Nanobody variants against an Actinomycetes cyclase

The nanobody covers a patch of the Actinomycetes cyclase built mainly from a helix and the loop that follows it. The helix mixes acidic and nonpolar side chains, and the loop is rich in proline.

Target sequence: MRRTLIVARMNAEDSADVARIFADSDATELPRMIGVDRRTLFRFHGLYFHLVEADADITGDLYKARSHPLYQDINERLAEFISPFDPGWREPKDAMAETFYSWSAT

Starting nanobody: EVQLVESGGGVVQPGGSLRLSCAASGFTFSKYSMEWVRQAPGKGPEWVSSISAKGRKILYADSVKGRFTISRDNSKNTLYLQMNSLRPEDTALYYCARGNGVLGFRYLDLEDYSSQGTLVTVSS

All structures and binding outcomes here are computed, and none is measured. Residues are numbered sequentially along each chain, not by an antibody scheme.

At the start, the binder's CDR1 meets target E76, and its CDR2 gathers around target E80. Its long loop, including residues 100 to 108, reaches target N75 and the region around R90. Each candidate is made from the parent, the best design so far, and compared with it.

Candidate 1. Y32K, in CDR1, is predicted to strengthen binding. The tyrosine only rests against target E76, whereas the lysine forms a salt bridge with it, so complementary charge is the likely benefit. In the binder's long loop, contact with target R90 passes from L108 to Y107. This candidate becomes the parent.

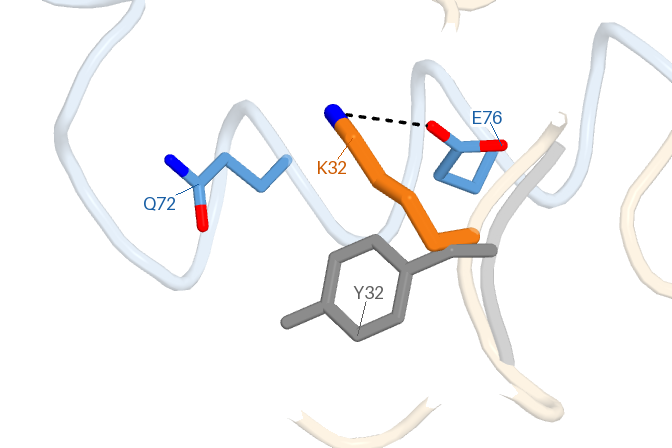
Y32K near target Q72 and E76, with the old side chain in gray, the new one in orange and target residues in blue. The close-ups each come from a single predicted structure, whose polar contacts are dashed; the text counts only contacts that most of the models share.

Candidate 2. Y107D, in the long loop, comes out about level in the prediction. The tyrosine lies against target R90, while the aspartate finds no lasting partner, although its charge could suit an arginine. That packing appears to contribute little. The parent keeps Y107.

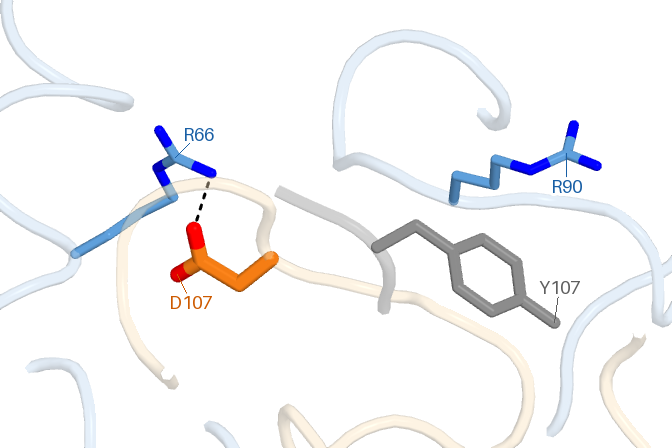
Y107D with target R66 and R90, the old binder overlaid on the new pose.

Candidate 3. S52R, in CDR2, underperforms severely in silico. The serine fits against target A79 and E80 and hydrogen-bonds to E80. With arginine, the binder cannot be placed reliably, so there are no new contacts to interpret. The site is probably too tight for a long side chain, even one of favorable charge. S52 stays.

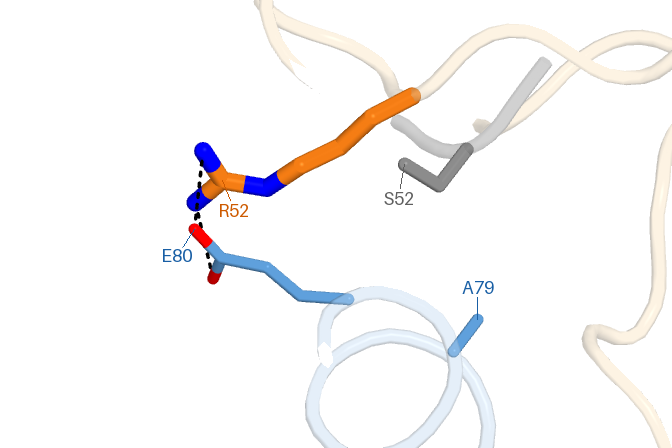
S52R beside target A79 and E80.

Candidate 4. F105M, in the long loop, leaves predicted affinity about the same. The phenylalanine touches target R66, E91 and P92, while the methionine settles against target R90, where binder L108 also replaces Y107. A flexible nonpolar side chain seems an adequate substitute, but it is not carried forward.

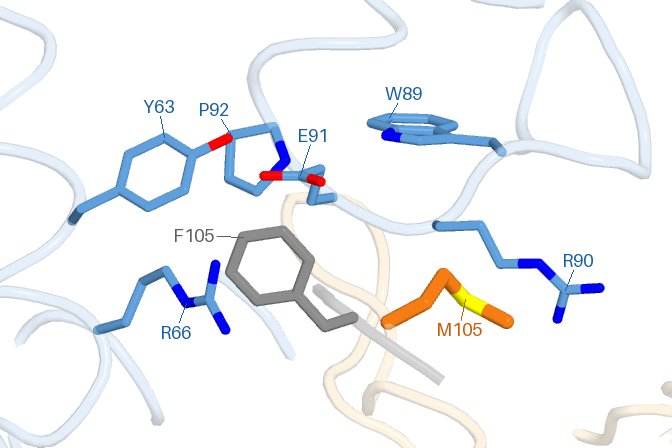
F105M among target Y63, R66, W89, R90, E91 and P92.

Candidate 5. L103V, in the same loop, performs much like the parent in silico. The leucine's backbone hydrogen bond to target N75 gives way to valine packing against target A79, and binder Y107 leaves target R90. The gain and losses may roughly cancel. L103 is retained.

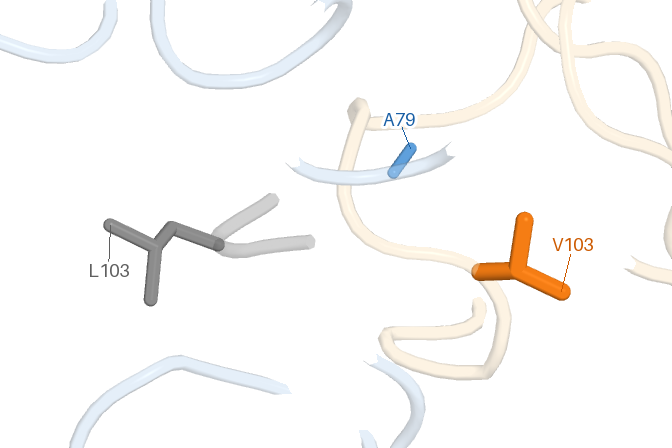
L103V beside target A79, with the old binder superimposed on the new pose.

Candidate 6. F105L is expected to make little difference to affinity. The ring's contacts with target R66, E91 and P92 disappear, and the leucine makes no consistent ones of its own. Binder L108 again takes over from Y107 at target R90. Together with F105M, this suggests that the ring is dispensable in this parent, which remains unchanged.

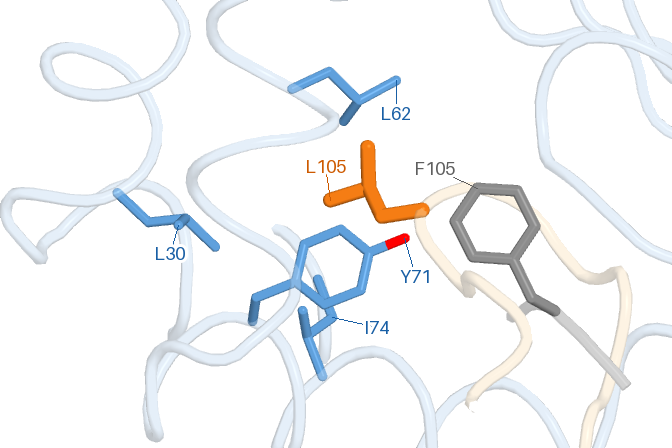
F105L with target L30, L62, Y71 and I74, the old binder overlaid on the new pose.

Candidate 7. V102Y, in the long loop, comes out ahead in the prediction. The valine touches target I82 and holds target N75 through its backbone. The tyrosine keeps both partners, adds packing against target Y48, N75 and L78, and hydrogen-bonds to Y48 and H50 in the target's strands. Its ring plausibly fills nonpolar space while carrying the hydroxyl to polar groups beyond valine's reach. Binder L103 also gains contact with target I6 and a backbone hydrogen bond to target Y71, while binder N100 loses its backbone bond to N75. The parent is now Y32K/V102Y.

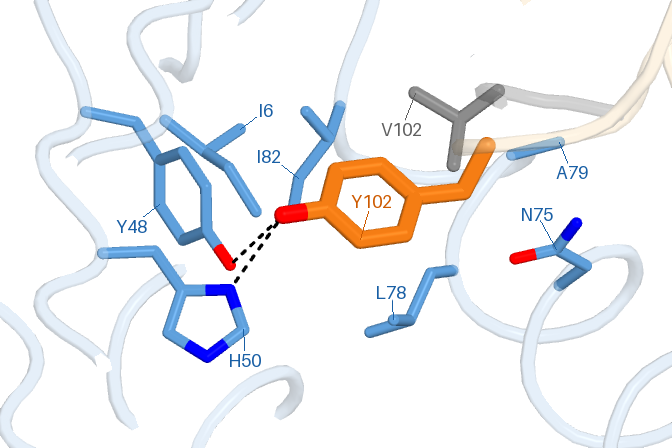
V102Y among target I6, Y48, H50, N75, L78, A79 and I82.

Candidate 8. G104N, two residues along, is predicted to weaken binding. The glycine only grazes target Y71, N75 and the stretch from W89 to P92. The asparagine presses against target R66 and P92, but binder F105 loses target Y63 and R66, and binder L103 loses its backbone bond to target Y71. Other contacts form, apparently without repaying the disturbance to the loop. G104 stays.

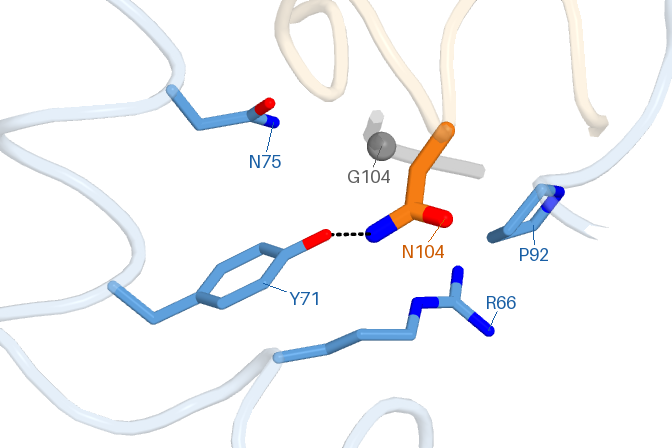
G104N with target R66, Y71, N75 and P92.

Candidate 9. G104T falls behind the parent in the prediction. Like the glycine, the threonine makes only glancing contact with the target. Binder Y102, however, picks up target A8 and loses its hydrogen bonds to target Y48 and H50. A branched residue may restrict the backbone enough to misalign the tyrosine. The mutation is dropped.

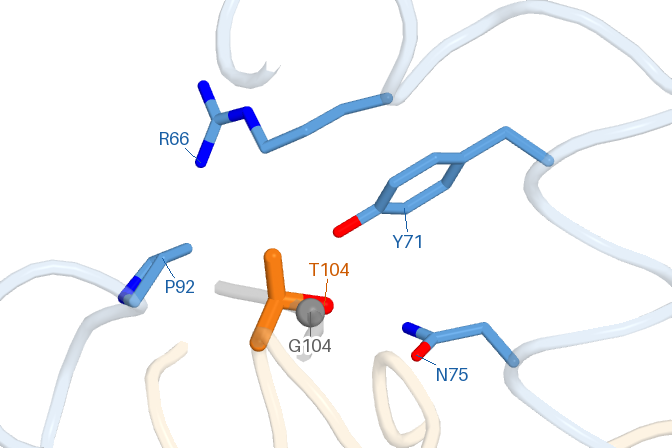
G104T near target R66, Y71, N75 and P92.

Candidate 10. A53E, in CDR2, is expected to reduce affinity sharply. The alanine's backbone hydrogen bond to target E80 survives, but the new carboxylate lies against target E76 and E80, making charge repulsion the likely cause. The long loop also rearranges its contacts, with binder Y102 losing its bond to target H50 and binder L103 its bonds to target Y71 and N75. The parent keeps A53.

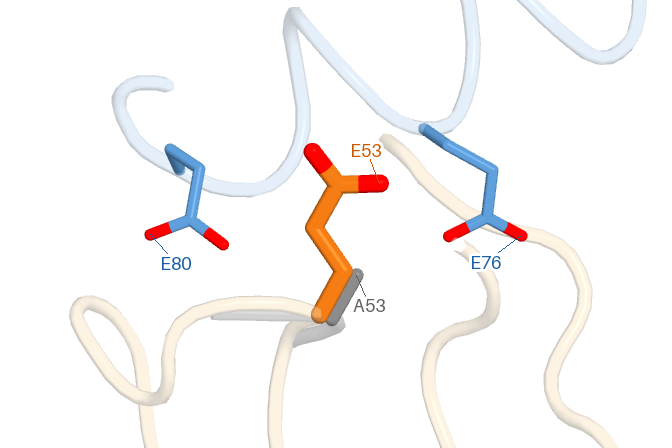
A53E beside target E76 and E80.

Candidate 11. S52T underperforms in silico. The threonine preserves the serine's hydrogen bond to target E80 and its contact with target A79, but no longer packs against E80. Read alongside S52R, this suggests a site where even an extra methyl group fits poorly. Serine is retained.

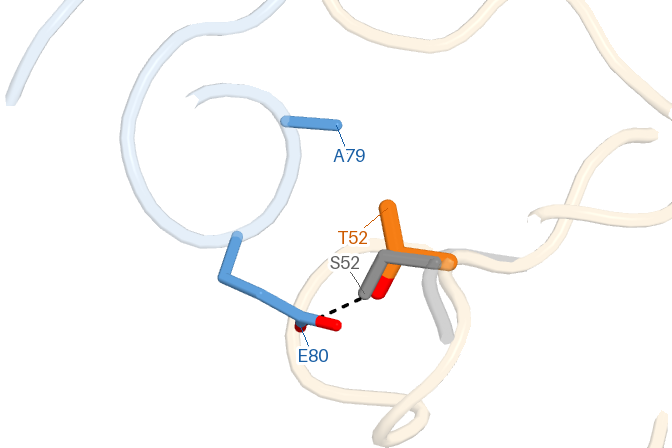
S52T next to target A79 and E80.

Candidate 12. With G104H, the design comes out behind in the prediction. The histidine lies against target R66, E91 and P92, offering more direct contact than glycine does. Yet binder Y102 loses its hydrogen bonds to target Y48 and H50, and binder L103 its backbone bond to target Y71. Those bonds seem worth more than the added packing, and the parent stands.

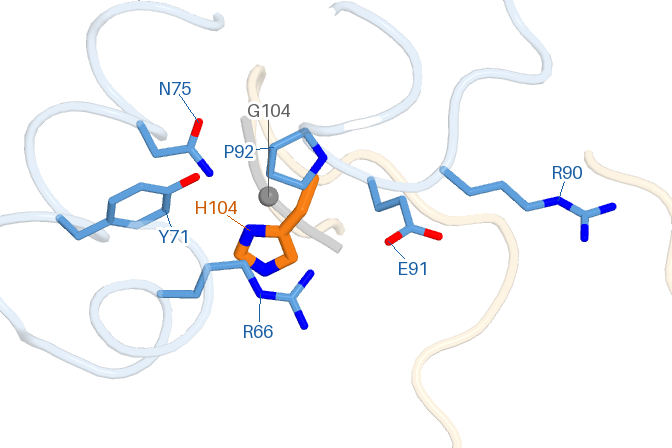
G104H among target R66, Y71, N75, R90, E91 and P92.

Candidate 13. G104Y is predicted to weaken binding greatly. In place of glycine's light touch, the tyrosine packs against target I6, H50, L62 and Y71 and hydrogen-bonds to target R39. Meanwhile, binder Y102 loses its packing and bond with target Y48, along with its bond to H50. The two rings may compete for the same region. Every replacement tried for G104 costs a neighbor some contacts, which suggests that the loop needs glycine's small size or flexibility. G104 is kept.

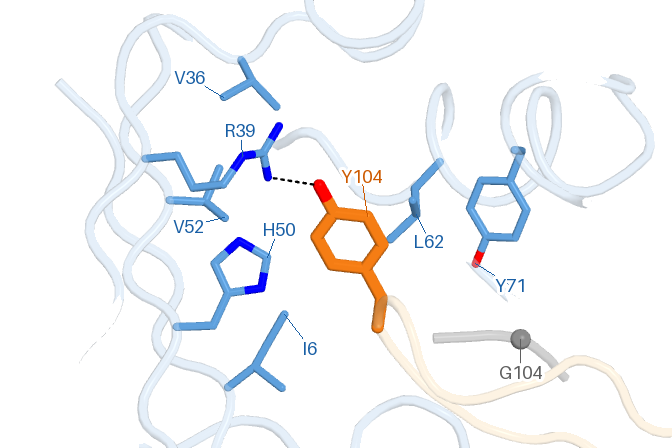
G104Y with target I6, R39, H50, L62 and Y71, the old binder superimposed on the new pose.

Candidate 14. K31M, in CDR1, has no clear effect on predicted binding. Both lysine and methionine merely brush target E76, so a charge at this position appears to matter little. The mutation is not carried forward.

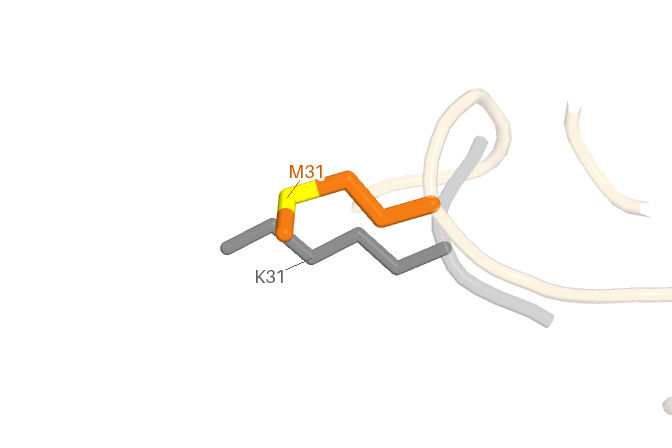
K31M, with no target residue near enough to be drawn.

Candidate 15. K32H is expected to reduce affinity. The lysine packs against target E76 and forms a salt bridge, while the shorter, mostly neutral histidine hardly reaches it. Contacts also change in the long loop, where binder Y102 loses its bond to target H50. As with the original tyrosine, a ring seems a poorer partner for E76 than a flexible positive side chain. K32 stays.

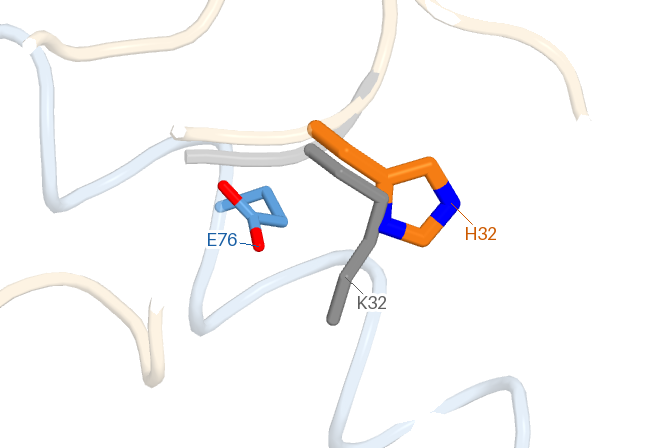
K32H beside target E76.

Candidate 16. Y102H comes out far behind in the prediction. The tyrosine's contacts with target Y48, H50, L78 and I82 vanish, and the histidine instead hydrogen-bonds to target Y71 and N75 and leans on W89. The binder shifts, and its L103 loses target I6, Y71 and P92. Histidine probably lacks both the reach of tyrosine and the nonpolar character that lets valine sit against I82. The parent keeps Y102.

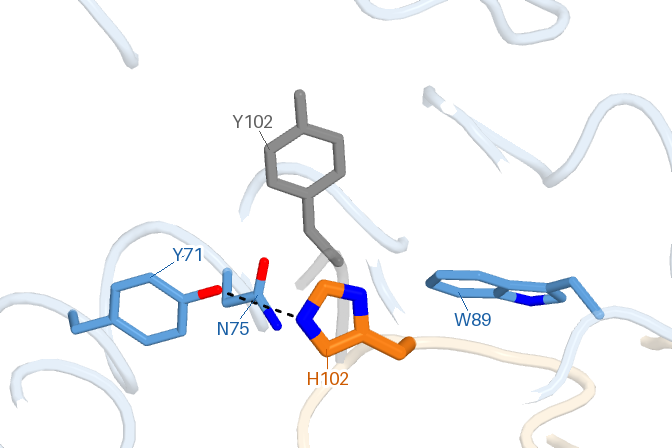
Y102H with target Y71, N75 and W89, the old binder overlaid on the new pose.

Candidate 17. L103H underperforms the parent in silico. The leucine touches target I6 and P92, with backbone hydrogen bonds to target Y71 and N75. The histidine retains only P92, and binder Y102 loses its bonds to target Y48 and H50. An aliphatic side chain seems better suited here, consistent with the tolerance for valine in an earlier parent. L103 remains.

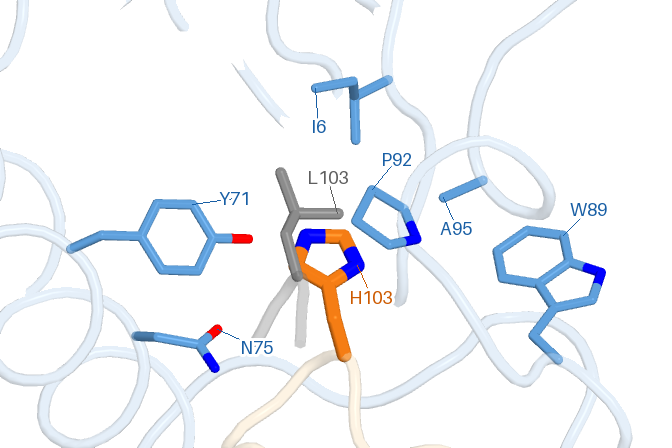
L103H among target I6, Y71, N75, W89, P92 and A95.

Candidate 18. N100S, near the start of the long loop, is expected to enhance affinity. In the parent, the asparagine only skims target N75 and W89. Serine restores the backbone hydrogen bond to N75, perhaps because a smaller side chain lets the loop settle closer. That bond also returns in several weaker-ranked candidates, so its value may depend on keeping the contacts of binder Y102 and L103, as happens here. The mutation is kept.

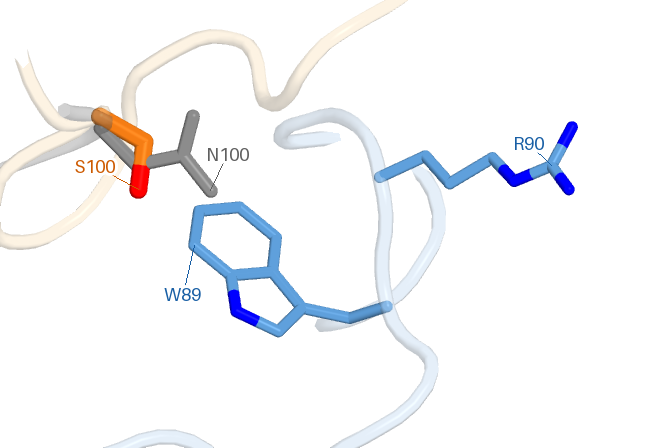
N100S near target W89 and R90.

The best design overall is Y32K/N100S/V102Y. It far outperforms the starting nanobody in silico, and its interface is predicted with confidence.

Final nanobody: EVQLVESGGGVVQPGGSLRLSCAASGFTFSKKSMEWVRQAPGKGPEWVSSISAKGRKILYADSVKGRFTISRDNSKNTLYLQMNSLRPEDTALYYCARGSGYLGFRYLDLEDYSSQGTLVTVSS

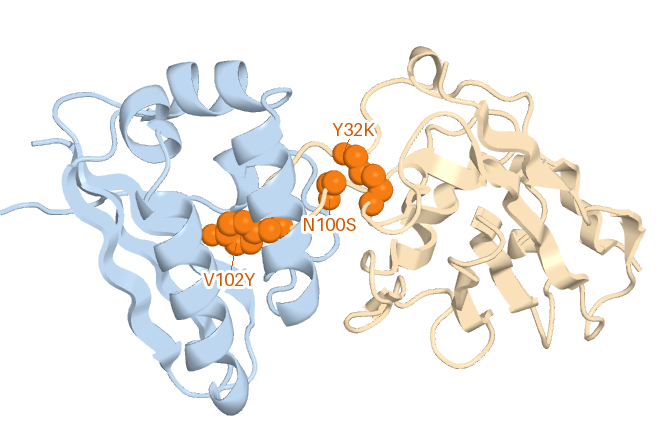
The whole final complex, with the target in pale blue, the binder in pale orange and the side chains that differ from the start as orange spheres.

Along the target's acidic helix, the predictions favor a well-placed positive charge and small residues that fit closely. Binder K32 pairs with target E76, supported by hydrogen bonds from binder S33. Binder S52 and the backbone of A53 and K54 hold target E80. Binder R56 forms a salt bridge with target D14, and binder R106 bonds to the backbone of the target's loop, though no candidate tests either.

In the long loop, the predictions favor tyrosine at binder position 102, reaching past target L78 and I82 to Y48 and H50. It is best accompanied by serine at 100, an aliphatic residue at 103 and glycine at 104, with the loop's backbone bonded to target N75 and Y71. Binder positions 31, 105 and 107 tolerate the mutations tried, although the last two are varied only before Y102 is present. The changes to avoid, by these predictions, are extra bulk at 52, negative charge at 53, histidine at 32, 102 or 103, and a side chain at 104 that unsettles its neighbors.